A histidine on a β-strand, able both to hydrogen-bond and to offer a flat ring for packing, stood out at the binding site of this target, a dehydrogenase (DH) domain-containing protein from Gilvimarinus. The binder was a nanobody. All structures and binding outcomes here were computational estimates, and none was measured.

Target sequence (possibly one domain of the protein): MSLPMPTEINTHAYTPNQWVESHPASAFFAIQASYFPGVSAVLDVATKPGLNCSPSLLKSVLPSLVDCAAQLACPESLGECDISELEINHLRAWRGEPLHVIVSIEGAQHRCAVFSAQLSLAHDATEISSAQGTLSSRFSDDG

Starting nanobody: EVQLVESGGGLVQAGGSLRLSCVASGIDIEGSYLAWYRQPPGNERDWVATIFGDNIRYADSVKGRFTVSRDNAKNTLYLQMNSLEPEDTATYYCWDLIRRIWGQGTLVTVSS

Backbone model:
Amino acid sequence: MSLPMPTEINTHAYTPNQWVESHPASAFFAIQASYFPGVSAVLDVATKPGLNCSPSLLKSVLPSLVDCAAQLACPESLGECDISELEINHLRAWRGEPLHVIVSIEGAQHRCAVFSAQLSLAHDATEISSAQGTLSSRFSDDG
Amino acid sequence: EVQLVESGGGLVQAGGSLRLSCVASGIDIEGSYLAWYRQPPGNERDWVATIFGDNIRYADSVKGRFTVSRDNAKNTLYLQMNSLEPEDTATYYCWDLIRRIWGQGTLVTVSS
């Protein structure tokens, strides 16, 4: 039985934007988020003022953005979860322009959920990368 | 099937106002991530605003002049455009971020 309260992360003690501020990706990016647990999450991502990184360094932080969105999208039934498997496909160069990062839960089982992700330039919706992976519960039911 | 249908476009004088509507079917607006984009004649599509949960983000070019809202009972997303300028002339599109579905667009022409 789910709470009748909003689908925000308050069942995990945080609003989506509060959770995001604690995530390592926020060291580099200004992130606003929304989510529906077990269904999806979206990040609106912008570079912080004064940040200047090479394209290869910027690309290396994309998994962190996916992790941020995936944690928000994680089904409540898994509790605290981690990405146990992630594949990222780079389609176009990203030079630090603002992004929309979307994670969708494609299916869930006992202690895992599979997800897909889309990373698109905010300004024209061009997809720069896609990803797929698995979220797994950090703790087993029986230890 | 999911559809987004924009309406409310037309010809308006500079300085005027116009409200666009995006009616959704097959999905609930309340549970969706949606955006407004526009495509000026002969130019590339350009982002206007995104609404996701209680968050709304606007492009710098429209902040303070455009307002996004929704009416869950009518399953409709709105774009209120005030202080219109000729540079706002474009076909305006509603976009579903997850499903990657565009509406058909509605043309706004702002005359000087």

Numbering ran sequentially along each chain, without an antibody scheme. That histidine was the target's His100, on a face formed mostly by strands. The nanobody met the strands with its three CDR loops, while framework residues lay against the target's loop from Ala122 to Ala125. Each variant was built on and compared with the current lead, initially the starting design. Every swap was in the nanobody.

With Tyr33→Ile in CDR1, predicted affinity was far lower. The tyrosine had rested against the target's Phe36, Ser40, Ala41 and Val42, hydrogen-bonding to both the side chain and backbone of Ser40. Isoleucine offered neither the reach nor a polar tip, which may be why no reliable complex emerged.

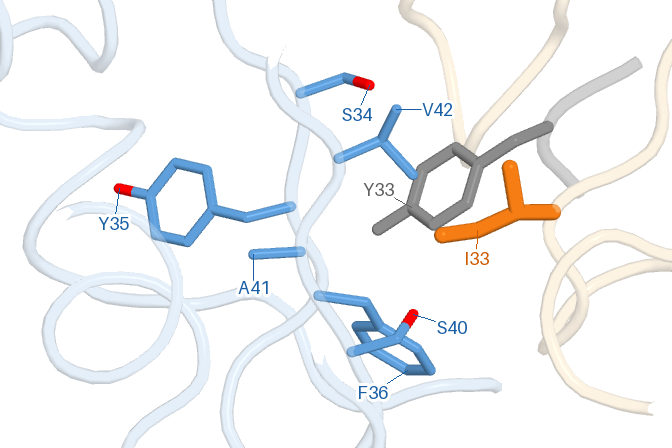
Tyr33→Ile near target Phe36, Ser40, Ala41 and Val42, with the old side chain gray, the new one orange and target residues blue. Only one of the repeated predictions is pictured each time, with dashes for its possible hydrogen bonds; the description keeps to bonds found in a majority of the models.

The variant combining Gly31→Arg and Tyr33→Phe in CDR1 with Asn55→Asp in CDR2 was predicted to bind far less avidly than the current lead. Its placement was too uncertain to read. Gly31 had only grazed the target's Phe36, but Asn55 had hydrogen-bonded to target Asn17 and the Ala33 backbone. Phenylalanine lacked the hydroxyl for bonding to Ser40, and aspartate lacked asparagine's side-chain donor, so there was more than one suspect.

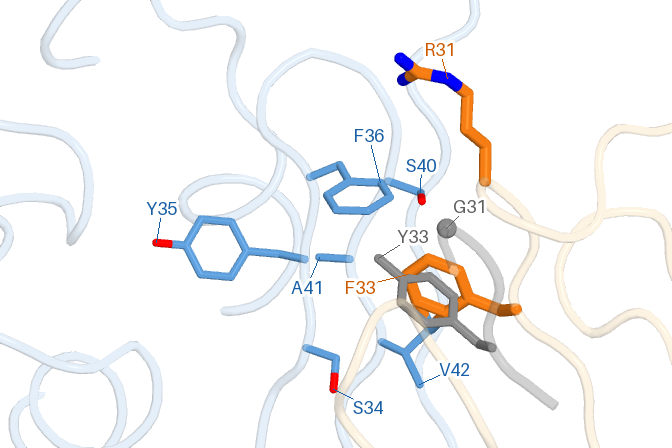
Tyr33→Phe and Gly31→Arg beside target Phe36, Ser40 and Val42.

What Ile98→Tyr did to predicted binding was weaken it sharply. This CDR3 residue had hydrogen-bonded to the target's Gln118 through its own backbone, which tyrosine could in principle also do. Perhaps the larger ring disturbed the loop, but with no dependable model of the complex, the contacts could not settle it.

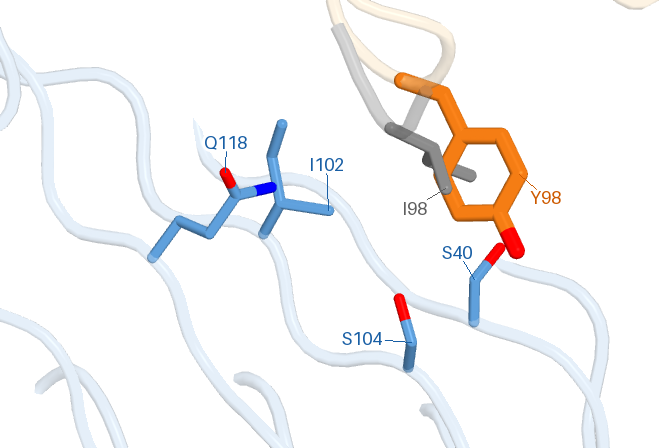
Ile98→Tyr with target Ile102, Ser104 and Gln118.

Once Leu97→Gln was made next door, the modelled interaction was badly undermined, and the nanobody found no convincing position. Leucine had sat against the target's His100 ring and Ile102. Glutamine probably suited that patch poorly because its amide would have to shed water against a largely nonpolar surface.

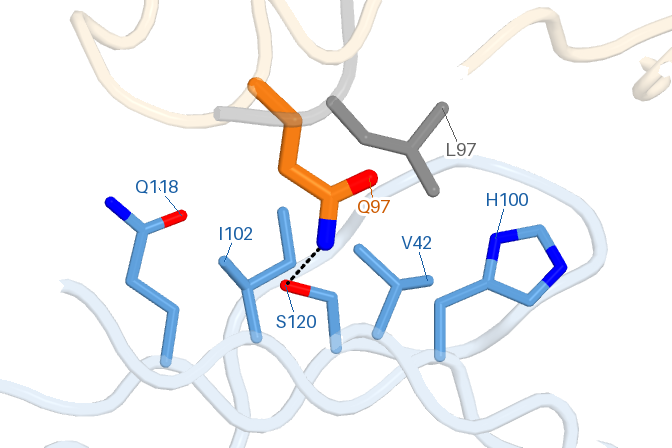
Leu97→Gln facing target His100 and Ile102.

The short version for Phe52→Trp: much worse predicted binding. In CDR2, Phe52 had nestled among the target's Gln32, Ala33, Ser34, Val42 and Asp44. The tryptophan variant could not be placed with confidence, suggesting that this space had little room for a double ring.

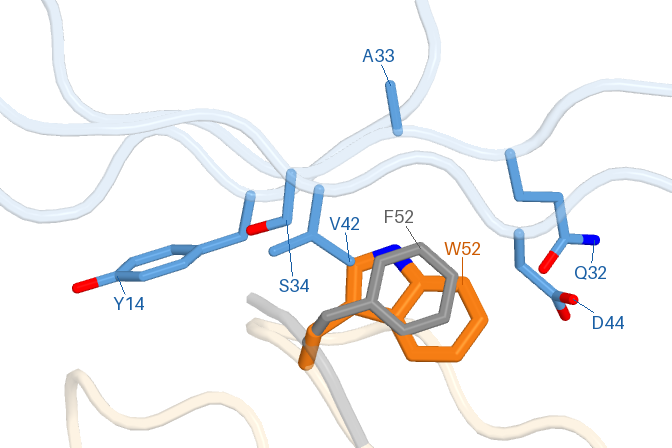
Phe52→Trp among target Gln32, Ala33, Ser34, Val42 and Asp44.

With Ser32→Ala, Asp54→Glu and Arg100→Gln together, one in each CDR, computed affinity fell steeply and no trustworthy pose remained. Only the nanobody's Arg100 had touched the target consistently, lying against Gln118 and hydrogen-bonding to it. Shortening and neutralizing that side chain was the obvious suspect, though the other swaps could have altered loop shape.

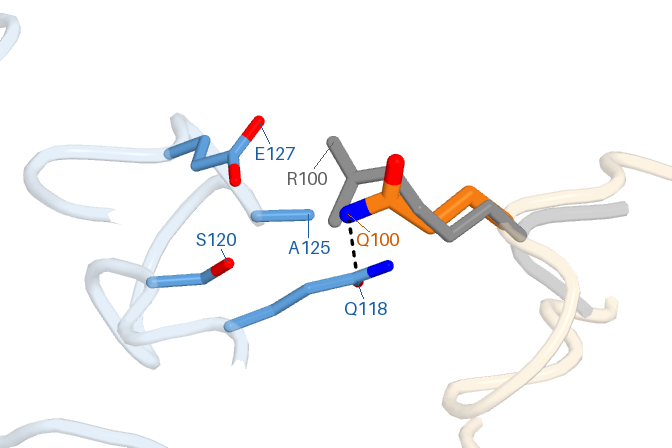
Arg100→Gln near target Gln118, Ser120, Ala125 and Glu127.

The Phe52→Tyr variant was expected to bind much less avidly than the current lead. Adding just a hydroxyl to the ring that had fitted between the target's Ser34, Val42 and their neighbors left no credible complex. Together with tryptophan, this suggested that phenylalanine was already near the size limit.

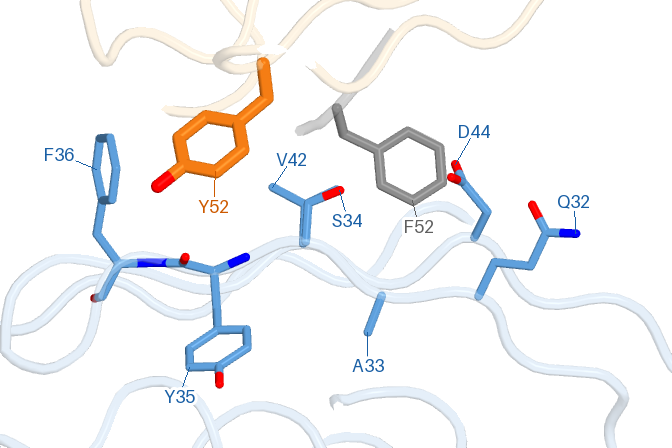
Phe52→Tyr with target Gln32, Ser34, Val42 and Asp44.

The joint effect of Asp28→Thr and Ile29→Val in CDR1 and Ile56→Thr in CDR2 was to weaken predicted binding greatly. None of these positions made lasting target contact before or after. Elsewhere, the nanobody's Thr50 lost its hold on target His100 and its Phe52 left target Gln32, while Tyr33 gained a hydrogen bond to the target's Ser34 backbone. The swaps may have shifted the loops indirectly.

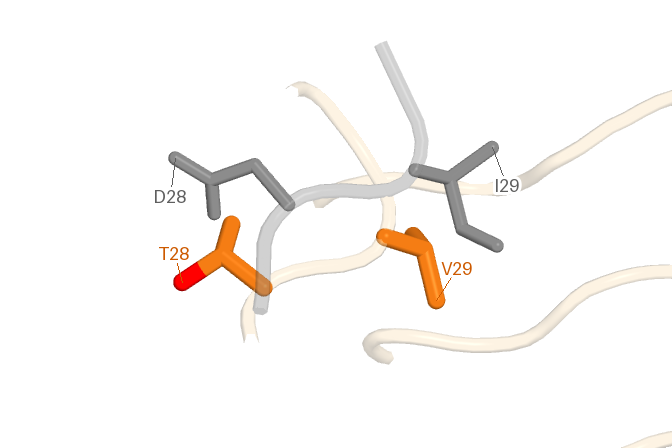
Asp28→Thr and Ile29→Val, with no target residue close enough to be drawn.

Once Tyr33→Gln was made, the predicted interaction was weaker. Glutamine kept contact with the target's Val42 but gave up Phe36, Ala41 and the hydrogen bonds to Ser40. A polar tip was apparently insufficient without the long, flat ring to position it.

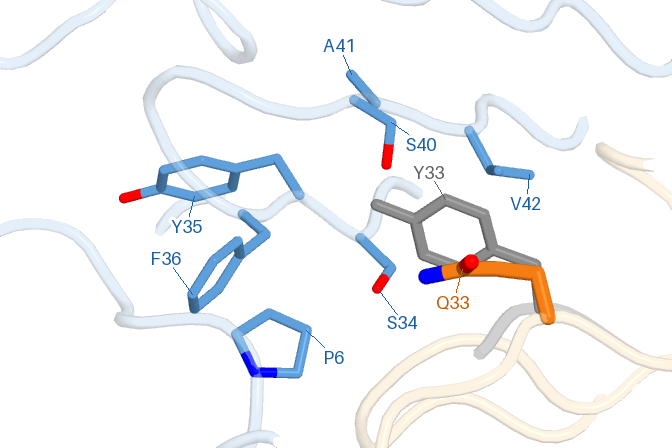
Tyr33→Gln near target Phe36, Ser40, Ala41 and Val42.

The short version for Phe52→His: better predicted binding. Histidine kept all of phenylalanine's packing partners and added hydrogen bonds to the target's Ser34 from both its side chain and backbone. The nanobody's Asn55 also picked up a hydrogen bond to Ser34 and contact with target Gln32. A smaller, polar ring seemed to suit this tight, partly polar spot, and the variant became the current lead.

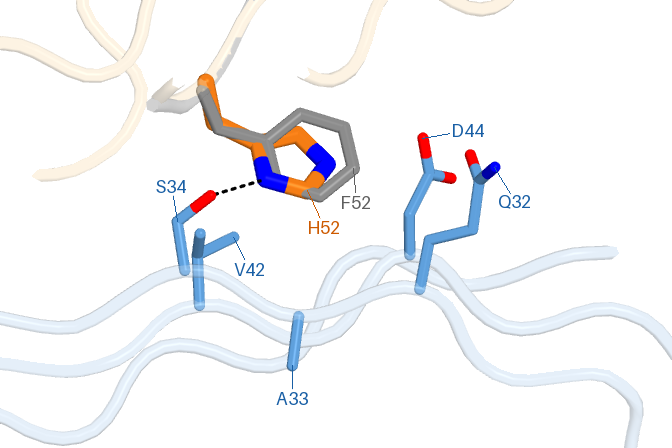
Phe52→His among target Gln32, Ala33, Ser34, Val42 and Asp44.

With Thr50→Gln added to that lead, predicted affinity was far lower. The short CDR2 threonine had both touched and hydrogen-bonded to the target's His100. The longer glutamine may have been hard to accommodate beside the nanobody's His52, although the complex was too uncertain to show it.

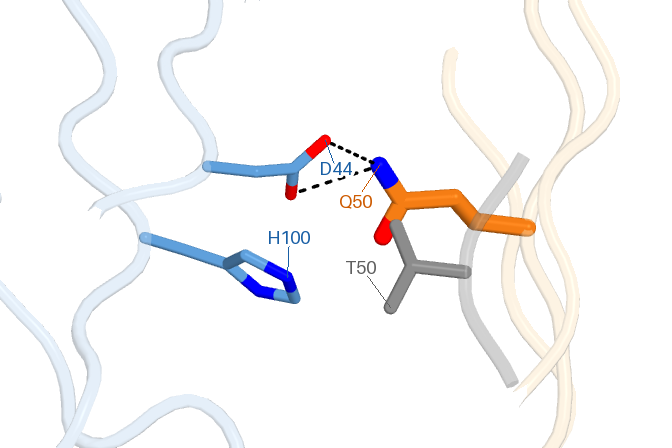
Thr50→Gln with target Asp44 and His100.

The Arg57→Met variant was expected to bind far less avidly than the current lead, and it yielded no reliable pose. This CDR2 arginine had lain against the target's Asp44 and formed a salt bridge with it. Methionine retained much of the length but none of the charge, pointing to the ion pair as the important part.

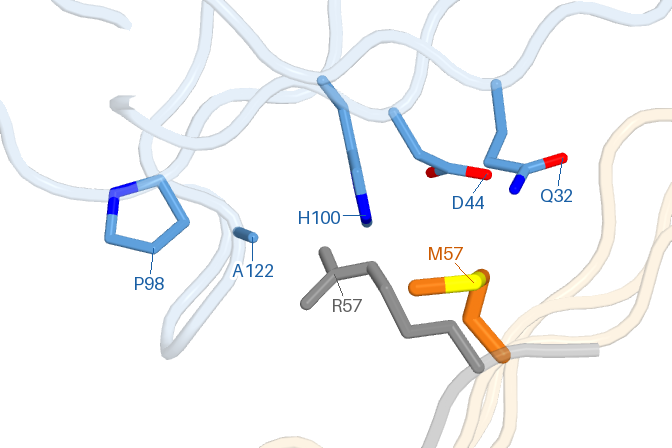
Arg57→Met near target Gln32 and Asp44.

Together, Gly31→Lys, Asn55→Ser and Leu97→Lys weakened computed binding severely. The nanobody landed in a different pose, with Lys31 brushing the target's Gln18, Ser55 brushing its Thr11, and Lys97 hydrogen-bonding to its Gln71 backbone. Asn55's hydrogen bonds and Leu97's packing on target His100 and Ile102 were gone. A charge on that nonpolar patch was a plausible cause, but it was not tested alone.

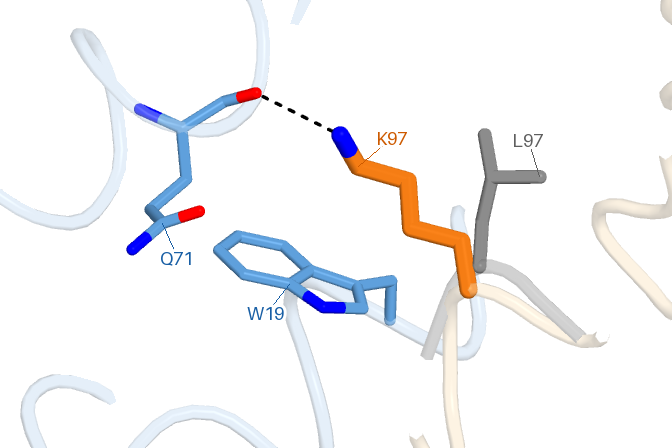
Leu97→Lys with target Trp19 and Gln71, the old binder laid onto the new pose.

Once Gly31→Lys was made by itself, the modelled interaction was strengthened. Where glycine had hardly reached the target's Phe36, lysine lay against it, presumably using the hydrocarbon part of its side chain. This also suggested that the preceding setback had come from the accompanying swaps. Lys31 joined His52 in the current lead.

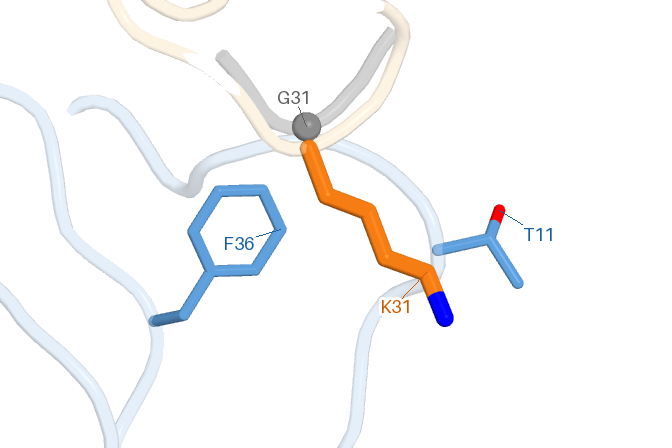
Gly31→Lys near target Thr11 and Phe36.

The short version for Thr50→Gln, now tried with Lys31 present: much worse computed binding. Glutamine hydrogen-bonded to the target's Asp44 and His100 but lost threonine's packing on His100. Meanwhile, the nanobody's Tyr33 shifted toward target Ser34 and Tyr35, losing its contact with Ala41 and its packing and side-chain hydrogen bond at Ser40. The new bond seemed to come at the cost of a well-seated tyrosine.

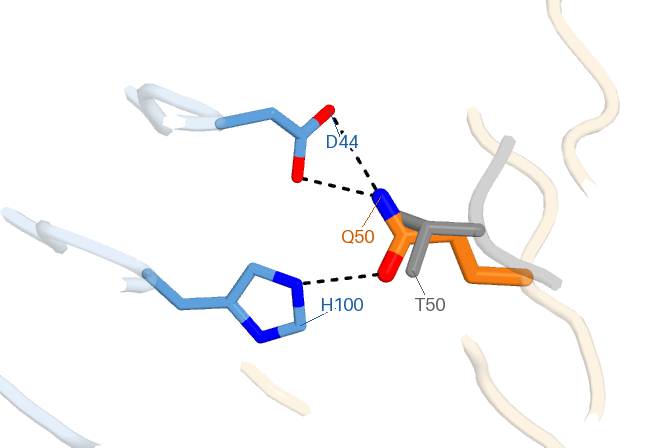
Thr50→Gln in the Lys31 design, with target Asp44 and His100.

With Asn55→Asp alone, expected affinity dropped sharply and no convincing complex formed. In the current lead, asparagine had touched the target's Gln32 and hydrogen-bonded to its Ser34 and Ala33 backbone. Aspartate had nearly the same shape but could not donate a side-chain hydrogen bond, and its charge may have been unwelcome near the target's Asp44. It could have contributed to the earlier loss alongside Arg31 and Phe33.

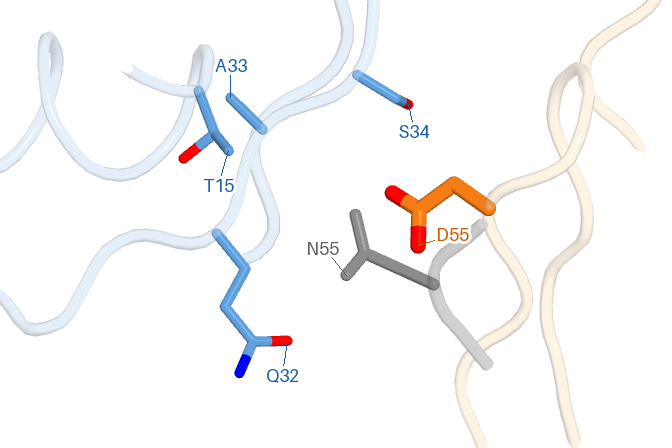
Asn55→Asp beside target Gln32, Ala33 and Ser34.

The variant carrying Thr50→Gln, His52→Leu and Ile56→Thr was predicted to bind more avidly than the current lead, and replaced it. Gln50 again bonded to the target's Asp44 and His100, but this time the nanobody's Tyr33 stayed seated. Leu52 touched only target Val42 and Asp44, giving up histidine's hydrogen bonds to Ser34 and Asp44. Thr56 made no steady contact, and a few contacts elsewhere lapsed, including Asn55's bond to target Ser34.

Since glutamine had fared badly beside His52, leucine may have relieved crowding or competition around Asp44. Neither Leu52 nor Thr56 was tested alone, so the gain belonged to the combination.

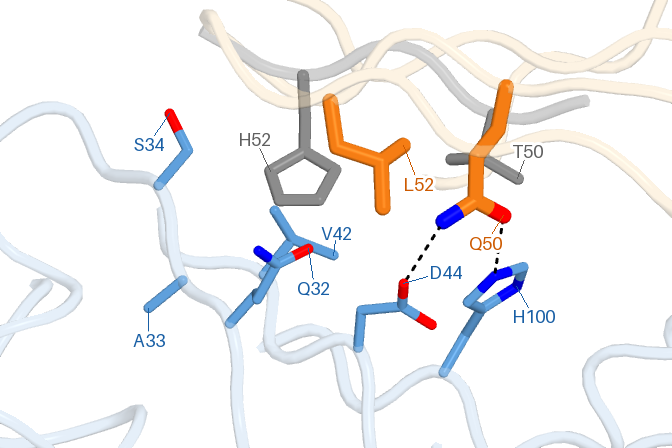
His52→Leu and Thr50→Gln with target Ser34, Val42, Asp44 and His100.

What Tyr33→Val did to the new lead's predicted binding was weaken it. Valine reached only the target's Val42, losing Phe36, Ala41, Ile102 and the Ser40 hydrogen bonds. The nanobody's Leu97 also lost target Ile102, and new contacts elsewhere, including one from its Asp46 to target His123, did not compensate. Like isoleucine and glutamine, valine seemed unable to span the patch that tyrosine covered.

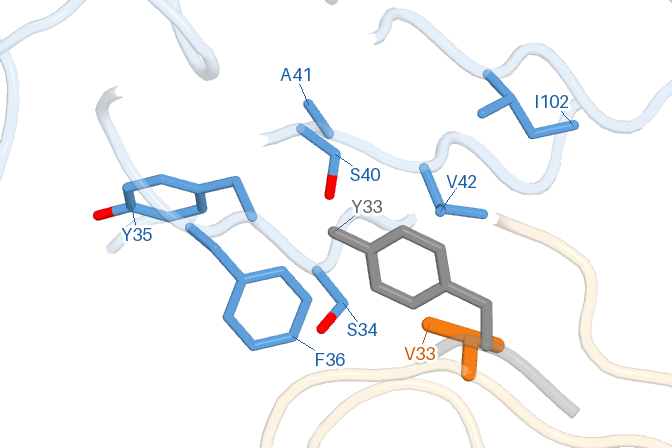
Tyr33→Val with target Phe36, Ser40, Val42 and Ile102.

The best design overall therefore carried Gly31→Lys, Thr50→Gln, Phe52→Leu (by way of histidine) and Ile56→Thr. It was predicted to bind far better than the starting nanobody, with a confidently modelled interface.

Final sequence: EVQLVESGGGLVQAGGSLRLSCVASGIDIEKSYLAWYRQPPGNERDWVAQILGDNTRYADSVKGRFTVSRDNAKNTLYLQMNSLEPEDTATYYCWDLIRRIWGQGTLVTVSS

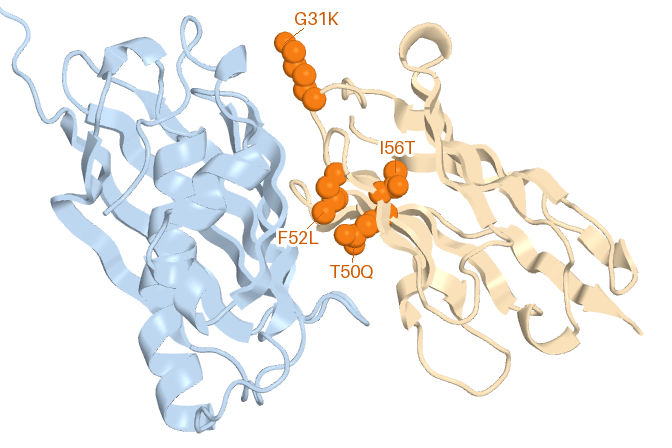
The final complex, with the target pale blue, the binder pale orange and side chains that differ from the start as orange spheres.

Taken together, the predictions favored a long aromatic with a polar tip, the binder's Tyr33, across the target's Phe36, Ser40 and Val42, with Lys31 adding contact on Phe36. They favored nonpolar Leu97 and Ile98 at the target's Ile102, a positive Arg57 opposite its Asp44, and a neutral amide, Asn55, at its Ala33 backbone. The binder's Arg100 stayed against target Gln118, though it was never tested alone. Framework residues Tyr37, Trp47 and Trp102, along with CDR3's Trp95, covered the target's Ala122 to Ala125 loop and were never varied.

Binder positions 50 and 52 were best treated as a pair: the models favored threonine with histidine and, more strongly, glutamine with leucine when Thr56 was also present. They disfavored rings larger than phenylalanine at 52, tyrosine at 98, smaller side chains at 33, polar ones at 97, aspartate at 55 and loss of the charge at 57. Even loop residues that never touched the target could not be assumed free to change.